# Editing a nanobody against a HicB-like antitoxin

The target was the HicB-like antitoxin of toxin-antitoxin system domain-containing protein.

Target sequence: MKYLIEIFWSEEDEGYIAVVPDLPGCSAWGATPEEAIREIQDAAAAWVEACRKSGDSIPEPVTKTRNAA

Starting nanobody, numbered sequentially along the chain: EVQLVESGGGLVQPGGSLRLSCAASGFTLSKIRYIGWVRRAPGKGEELVARFDIKEGTTSYADSVKGRFTISADISKNTAYLQMNSLRVEDTAVYYCARVFRIGDTDLFAAHYWGQGTLVTVSS

Co-folded model of the target and the binder:
Amino acid sequence: MKYLIEIFWSEEDEGYIAVVPDLPGCSAWGATPEEAIREIQDAAAAWVEACRKSGDSIPEPVTKTRNAA
Amino acid sequence: EVQLVESGGGLVQPGGSLRLSCAASGFTLSKIRYIGWVRRAPGKGEELVARFDIKEGTTSYADSVKGRFTISADISKNTAYLQMNSLRVEDTAVYYCARVFRIGDTDLFAAHYWGQGTLVTVSS
């Protein structure tokens, strides 16, 4: 997987949220960081597959560092 | 196993209505904060069209659907709904139910909660 993954703890969701900034909306949840990493890989694969089925271009992995909020 | 199963899609004429359902299993809707509907159309990418705050009972809609779509949830049936009225050709898409996370002003969707989707086709 070539995309940047961000993982952080969420008090509201009582678990870890993983996101892929270059795939808009792509995220996953896990009770542990390891579970979140596993789930985000599956989520990214599903995201890309939905993109292929719709005929859309797959976004390039361009984010290398975290942008300031 | 955690699943969200969408249903209720179909072919409808412009101006028509459809009601989509999203049945949750493997968890209860009362355990999450936000549930929402995301649509994906060819060449358009994905769009979060509606979000329901399960704790507060409040809603949020994309500008493209405000006044036409209504999201709701029935906790006792562990099901969320999207009532779609005054449908337009532009609403043609595969509609997905998803758990939504908010980070500041940004909505994120848990893709592993995405079901297979339900196709809505609006055509004469």
């Amino acid at each position: 997987m070539k995309y940047l993954i961000e993982i952080f703890w969420s008090e509201e969701d009582e678990g870890y949220i993983a996101v892929v900034p270059d795939l808009p909306g792509c995220s996953a949840w896990g009770a542990t960081p390891e579970e979140a990493i596993r789930e985000i890989q599956d989520a990214a694969a599903a995201w890309v597959e939905a993109c292929r089925k719709s005929g859309d271009s797959i976004p390039e992995p361009v984010t290398k560092t975290r942008n300031a909020a | 196993e955690v699943q969200l199963v969408e249903s209720g899609g179909g072919l409808v004429q412009p101006g028509g209505s459809l009601r989509l359902s999203c049945a949750a299993s493997g968890f209860t809707l009362s355990k999450i904060r936000y549930i929402g509907w995301v649509r994906r159309a060819p060449g358009k990418g994905e769009e979060l069209v509606a979000r329901f705050d399960i704790k507060e009972g409040t809603t949020s809609y994309a500008d493209s659907v405000k006044g036409r779509f209504t999201i709701s949830a029935d906790i006792s049936k562990n099901t969320a709904y999207l009532q779609m009225n005054s449908l337009r050709v532009e609403d043609t898409a595969v509609y997905y139910c998803a758990r939504v996370f908010r980070i500041g002003d940004t909505d994120l969707f848990a893709a592993h909660y995405w079901g297979q989707g339900t196709l809505v086709t609006v055509s004469s």

All structures and binding changes described here were computed predictions, not measurements.

1. The first design carried Arg33Gly in the nanobody's CDR1. The starting nanobody could not be placed reliably on the target, so Arg33 had no known partners. Engineered into that sequence, the edit loosened predicted binding. The variant could not be placed either, so no contacts explained the loss, and the start remained the working design.

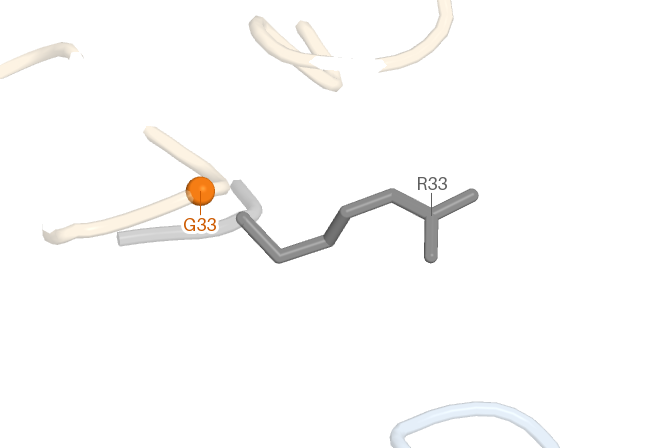
Arg33Gly, with the old binder laid onto the new pose, the old side chain gray and the new one orange; target residues, blue in close-ups, are too distant to appear here. Each close-up shows one of several predicted models, with close polar atoms joined by dashes; some don't hold up in repeat predictions, and the text doesn't count them.

2. Arg99Thr and Ala110Leu changed two CDR3 residues whose contacts were unknown. Their predicted effect on binding was unfavorable. No dependable binding mode emerged, and the cost could have come from the lost charge, the added bulk or both.

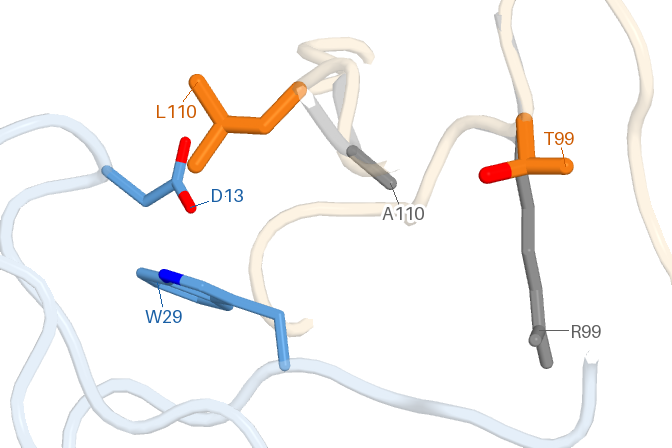
Ala110Leu and Arg99Thr with target Asp13 and Trp29, the old binder laid onto the new pose.

3. Tyr34His in CDR1 was paired with Arg99Tyr, again at positions without assigned partners. Basically, the pair pushed predicted binding downward. The nanobody's placement stayed uncertain, leaving no structural explanation.

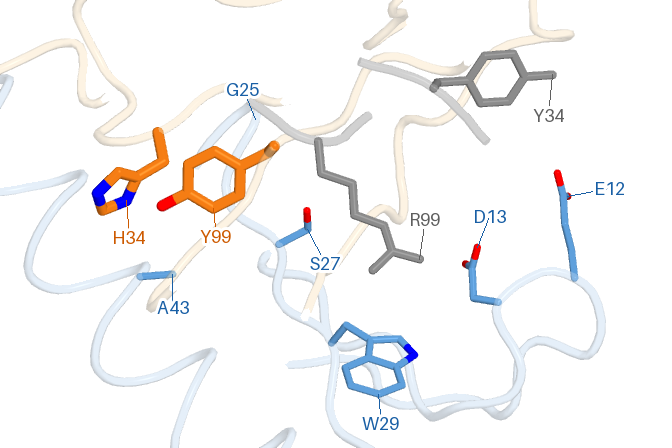
Arg99Tyr and Tyr34His with target residues including Glu12, Asp13, Ser27 and Trp29.

4. Next came Arg99Lys and His112Thr, at CDR3 positions not yet mapped to the target. Modelled binding was diminished by them, and the complex was still poorly defined. Lysine retained the positive charge at 99, but that was not enough to make the pair harmless.

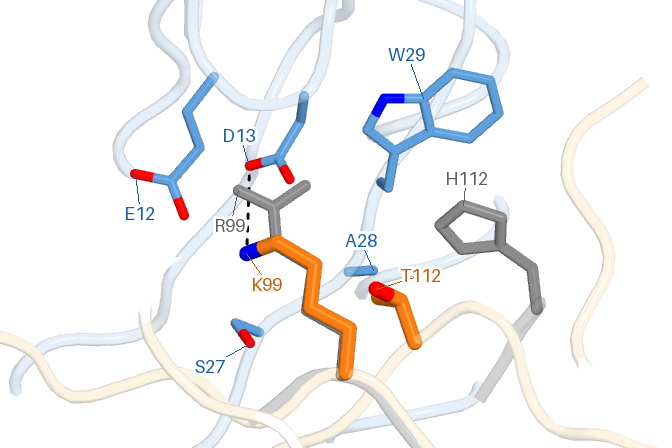
His112Thr and Arg99Lys with target Glu12, Asp13 and Ser27 to Trp29, the old binder laid onto the new pose.

5. Arg33Trp and Phe101Asn added an aromatic side chain to CDR1 and removed one from CDR3, with neither old residue's contacts known. In silico, the edits lowered affinity. Without a credible arrangement of the two proteins, neither could be singled out.

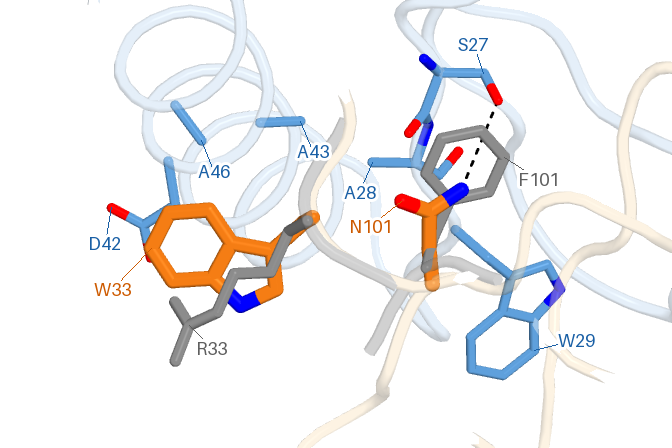
Phe101Asn and Arg33Trp with target residues including Ser27, Trp29 and Asp42, the old binder laid onto the new pose.

6. Tyr34Trp and Phe101Thr replaced two aromatic residues of undetermined role. Built into the working design, they weakened predicted binding. The model again settled on no clear orientation, and the starting sequence was kept.

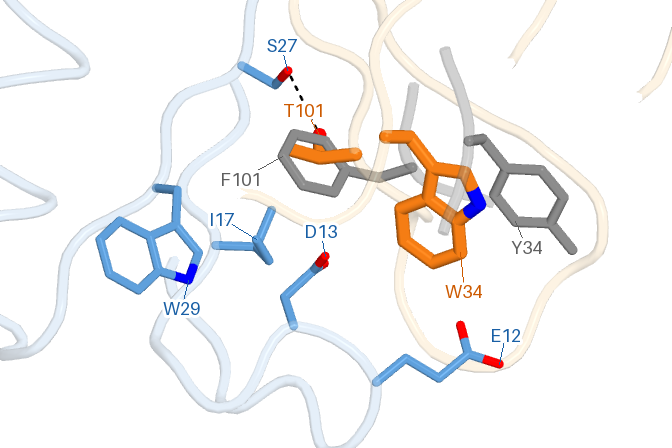
Phe101Thr and Tyr34Trp with target Glu12, Asp13, Ile17, Ser27 and Trp29.

7. Ala110Val enlarged a small CDR3 residue that had no established contacts. Its predicted effect on binding was favorable, and this became the working design. The nanobody now had a defined position, with Val110 grazing target strand residues Ser27 and Ala28. Such light contact hardly explained the gain. Beta-branched valine favors an extended backbone and may have shaped the loop to lie along that strand. Leucine lacks that branching, though its result in design 2 was confounded by Arg99Thr.

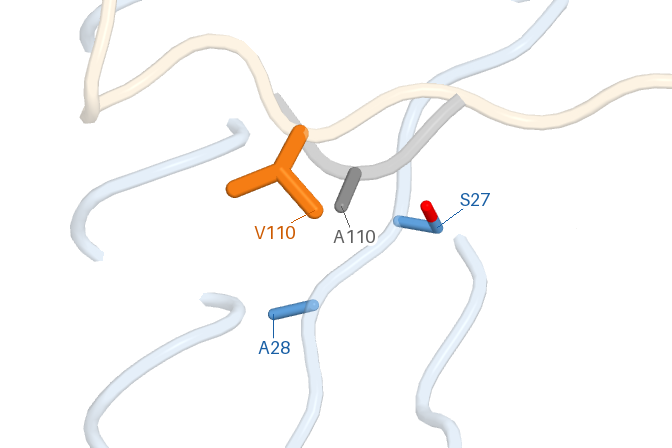
Ala110Val with target Ser27 and Ala28.

8. Arg33Ser was combined with Ala111Pro in CDR3. Arg33 had packed against target Glu12 and formed a salt bridge with it, while Ala111 had rested on target helix residues Ala46 and Trp47. The pair moved predicted binding upward, and both edits were carried forward. Ser33 still touched target Glu12 and hydrogen-bonded to its loop neighbor Asp13. Pro111 lay against target Gly25, and its backbone hydrogen-bonded to target Ser27, including a main-chain pairing. Elsewhere, binder Tyr34 reached target Glu12, binder Arg40 met target Trp47, and binder Glu46 shifted from target Trp47 to Gly25. Binder Leu108 left target Val19 and Gly25. Proline may have held CDR3 in a shape suited to the strand, but the credit could not be divided between the edits.

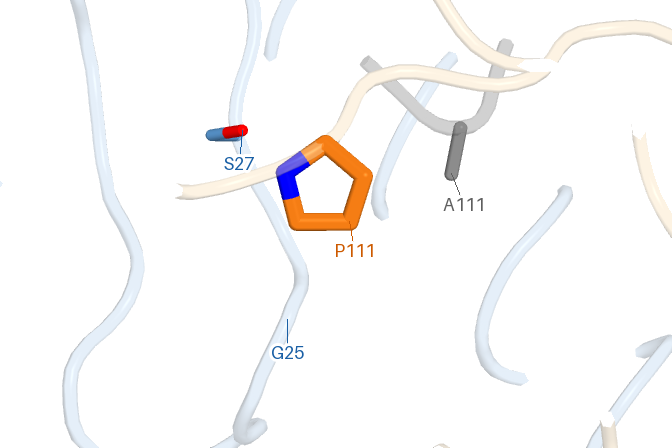
Ala111Pro with target Gly25 and Ser27, the old binder laid onto the new pose.

9. Ser33Leu and Gly104Ile introduced two hydrophobic side chains. Ser33 had contacted target Glu12 and Asp13, and Gly104 in CDR3 had only brushed target Phe8. Modelled binding was greatly diminished, and the nanobody no longer had a reliable placement. Leucine could not reproduce serine's side-chain hydrogen bonding beside an acidic loop, and isoleucine may have prevented a backbone turn that glycine allowed. Either might have been responsible.

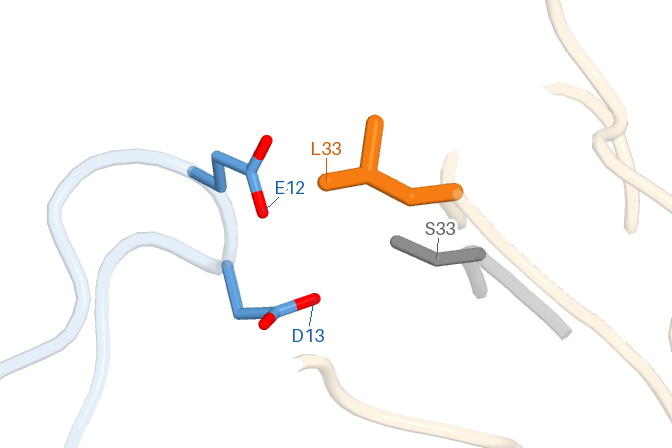
Ser33Leu with target Glu12 and Asp13.

10. Leu108Thr and His112Gln both fell in CDR3. Leu108 had no persistent target contact by this stage, whereas His112 had leaned on target Ser27, Ala28 and Ala43. In silico, the pair raised affinity, and both edits joined the working design. Gln112 kept the packing on target Ser27 and Ala28 and added hydrogen bonds to the target's Trp29 backbone and helix residue Glu39. Thr108 found no steady partner. Glutamine's flexible amide, able to donate and accept hydrogen bonds, was the likelier cause, although it was not tested alone.

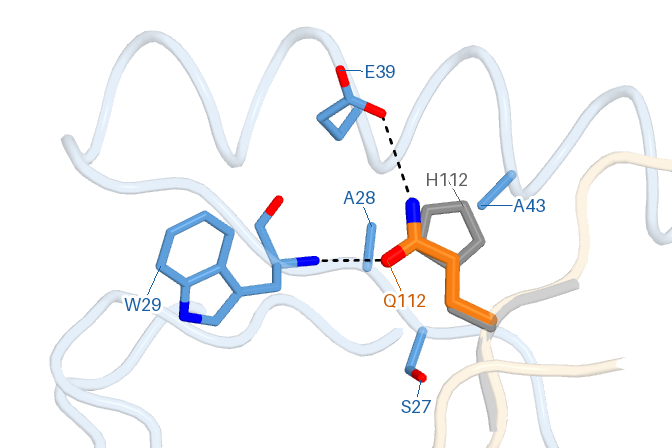
His112Gln with target Ser27, Ala28, Trp29, Glu39 and Ala43.

11. Ser33Tyr came with Gln112Gly. Ser33 had hydrogen-bonded to target Asp13, and Gln112 had linked the target's strand at Trp29 with its helix at Glu39. Engineered into the working design, the edits sharply loosened predicted binding and left no trustworthy complex. Glycine had no side chain to make those bonds, and tyrosine may also have fitted poorly beside the acidic loop.

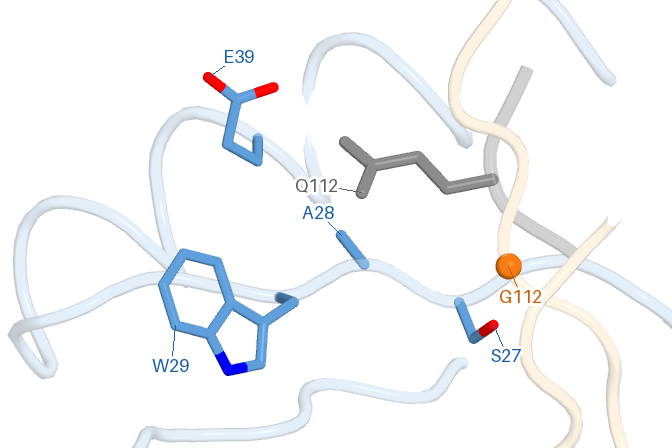
Gln112Gly with target Ser27, Ala28, Trp29 and Glu39.

12. Ser33Met and Arg99Ser replaced the serine beside target Glu12 and Asp13 and an arginine that had lain against target Trp29. Their predicted effect was strongly unfavorable, and the binding mode became uncertain. Arginine offers an indole ring a long, flat-ended surface that serine cannot match. Losing that packing, the hydrogen bond from Ser33, or both plausibly accounted for the drop.

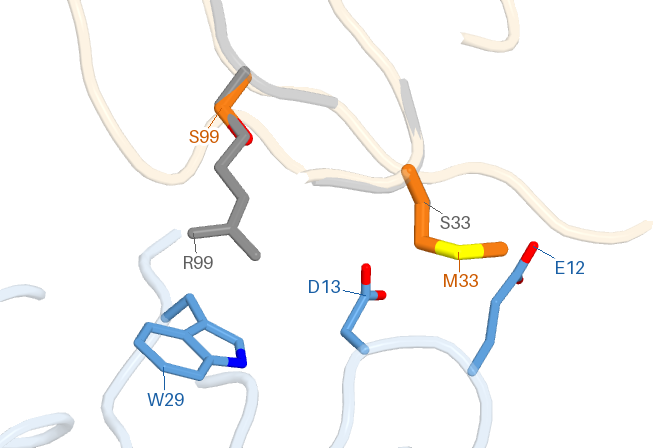
Ser33Met and Arg99Ser with target Glu12, Asp13 and Trp29, the variant laid onto the earlier design's pose.

13. Tyr34Arg and Pro111Asp each introduced a charge. Tyr34 had touched and hydrogen-bonded to target Glu12, while Pro111 had sat on target Gly25 with its backbone bonded to target Ser27. Basically, the pair drove predicted binding far downward, and no new contacts could be assigned. Any attraction between Arg34 and the acidic loop was evidently insufficient. Aspartate may have relaxed CDR3 while placing a charge where it was hard to solvate, but the two effects were not separated.

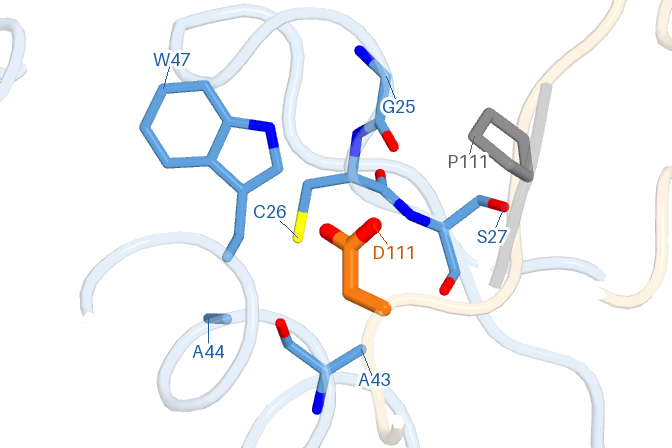
Pro111Asp with target residues including Gly25, Ser27 and Trp47, the variant laid onto the earlier design's pose.

14. Phe101Trp was examined alone. Phe101 had packed across target strand residues Ile17, Ala28 and Trp29. Modelled binding was severely diminished by the edit. Trp101 still touched target Ile17 and Trp29, but met Asp13 instead of Ala28. Binder Ser33 also lost its packing on target Glu12, binder Arg99 came off target Trp29, and binder Gln112 lost its bond to that tryptophan's backbone. The larger ring apparently disturbed a close fit, so being aromatic was not sufficient here.

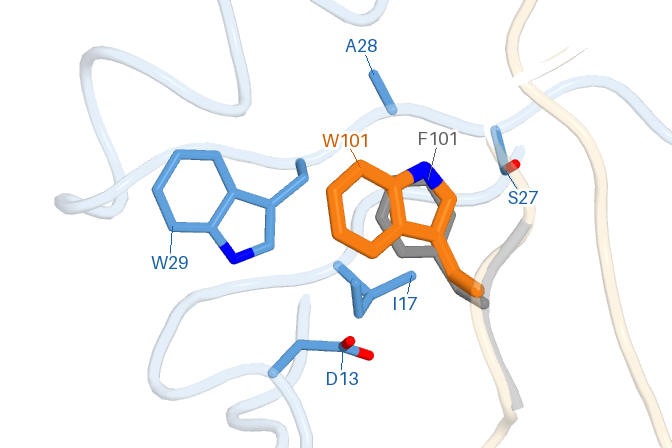
Phe101Trp with target Asp13, Ile17, Ser27, Ala28 and Trp29.

15. Tyr34His returned, this time with Ile103Leu in CDR3. Tyr34 had hydrogen-bonded to target Glu12, and Ile103 had rested on target strand residue Phe8. In silico, affinity rose, and both edits were kept. Leu103 stayed on target Phe8, while His34 only skimmed target Glu12, and the binder's CDR2 residue Asp53 came near that like-charged glutamate. These contacts did not explain the gain, although leucine's shape may have suited the ring better. Tyr34His had also appeared in the unfavorable design 3, a reminder that a pair's result need not apply to each member.

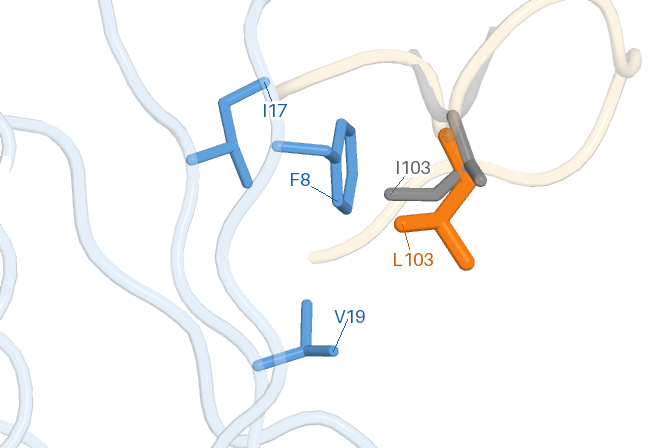
Ile103Leu with target Phe8, Ile17 and Val19.

16. Arg99Phe and Phe101Ser effectively moved a phenyl ring along CDR3. Arg99 had touched target Trp29, and Phe101 had covered target Asp13, Ile17, Ala28 and Trp29. Introduced into the working design, the edits drastically weakened predicted binding, and the nanobody's position became unclear. A ring at 99 seemingly could not substitute for one at 101, and removing the arginine may have added to the cost.

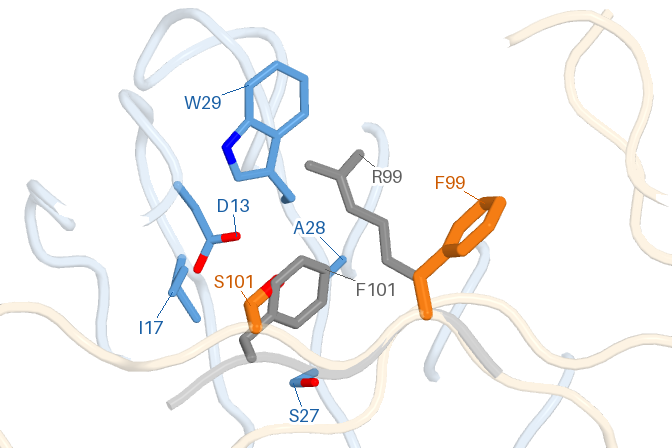
Phe101Ser and Arg99Phe with target Asp13, Ile17 and Ser27 to Trp29, the variant laid onto the earlier design's pose.

17. Leu103Phe was paired with Tyr113Arg, also in CDR3. Leu103 had contacted target Phe8, and Tyr113 had covered Ala50 on the target's helix. The predicted effect was strongly unfavorable. Phe103 reached target Val19 as well as Phe8, but Arg113 made only glancing contact with target Trp47 and Ala50. In the binder's framework, Glu46 lost target Gly25 and Tyr96 lost target Ala50. That pattern suggested that replacing the tyrosine loosened the helix side of the interface, though the bulkier Phe103 could also have shifted the nanobody.

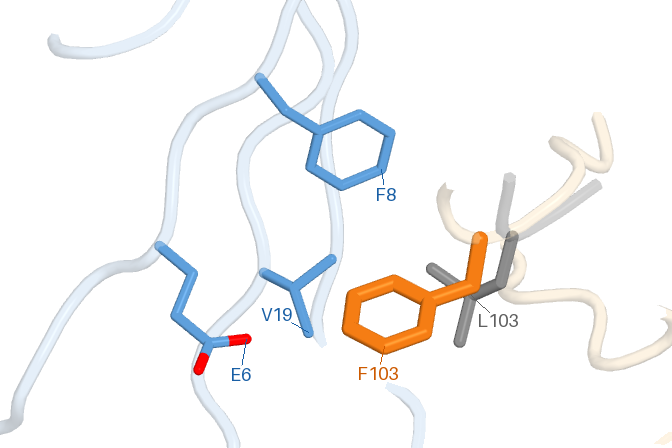
Leu103Phe with target Glu6, Phe8 and Val19.

Design 15 was the best overall, with a confidently modelled interface and far better predicted binding than the start. It carried Arg33Ser, Tyr34His, Ile103Leu, Leu108Thr, Ala110Val, Ala111Pro and His112Gln.

Final sequence: EVQLVESGGGLVQPGGSLRLSCAASGFTLSKISHIGWVRRAPGKGEELVARFDIKEGTTSYADSVKGRFTISADISKNTAYLQMNSLRVEDTAVYYCARVFRLGDTDTFVPQYWGQGTLVTVSS

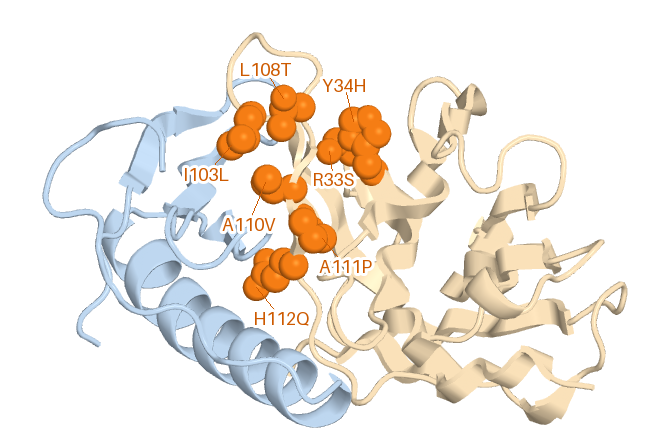
The whole final complex, with the target pale blue, the binder pale orange and the side chains that differ from the start as orange spheres.

The predictions favored a CDR3 fitted along the target's Ser27 to Trp29 strand. That meant valine at binder position 110, proline at 111 with its backbone bonded to the strand, and glutamine at 112 reaching both the strand and target Glu39. Only the valine's benefit was shown in isolation. They also favored a phenylalanine-sized ring at 101 over target Ile17, Ala28 and Trp29, arginine at 99 against that tryptophan, and an aliphatic residue at 103 on target Phe8.

At the target's acidic loop, the preferred design used small, polar Ser33 to bond with target Asp13 and Arg102 to form a salt bridge with target Glu12. On the helix side, binder Tyr113 and framework Tyr96 covered target Ala50, and framework Arg40 lay across target Trp47, Ala50 and Cys51.

The clearest thing to avoid was tryptophan at 101, which caused a large predicted loss by itself. The predictions also disfavored glycine at 33, tested alone in the starting sequence. Paired edits gave less certain warnings against large hydrophobic or aromatic residues at 33, replacing Arg99, small polar residues at 101, aspartate at 111, glycine at 112 and arginine at 113.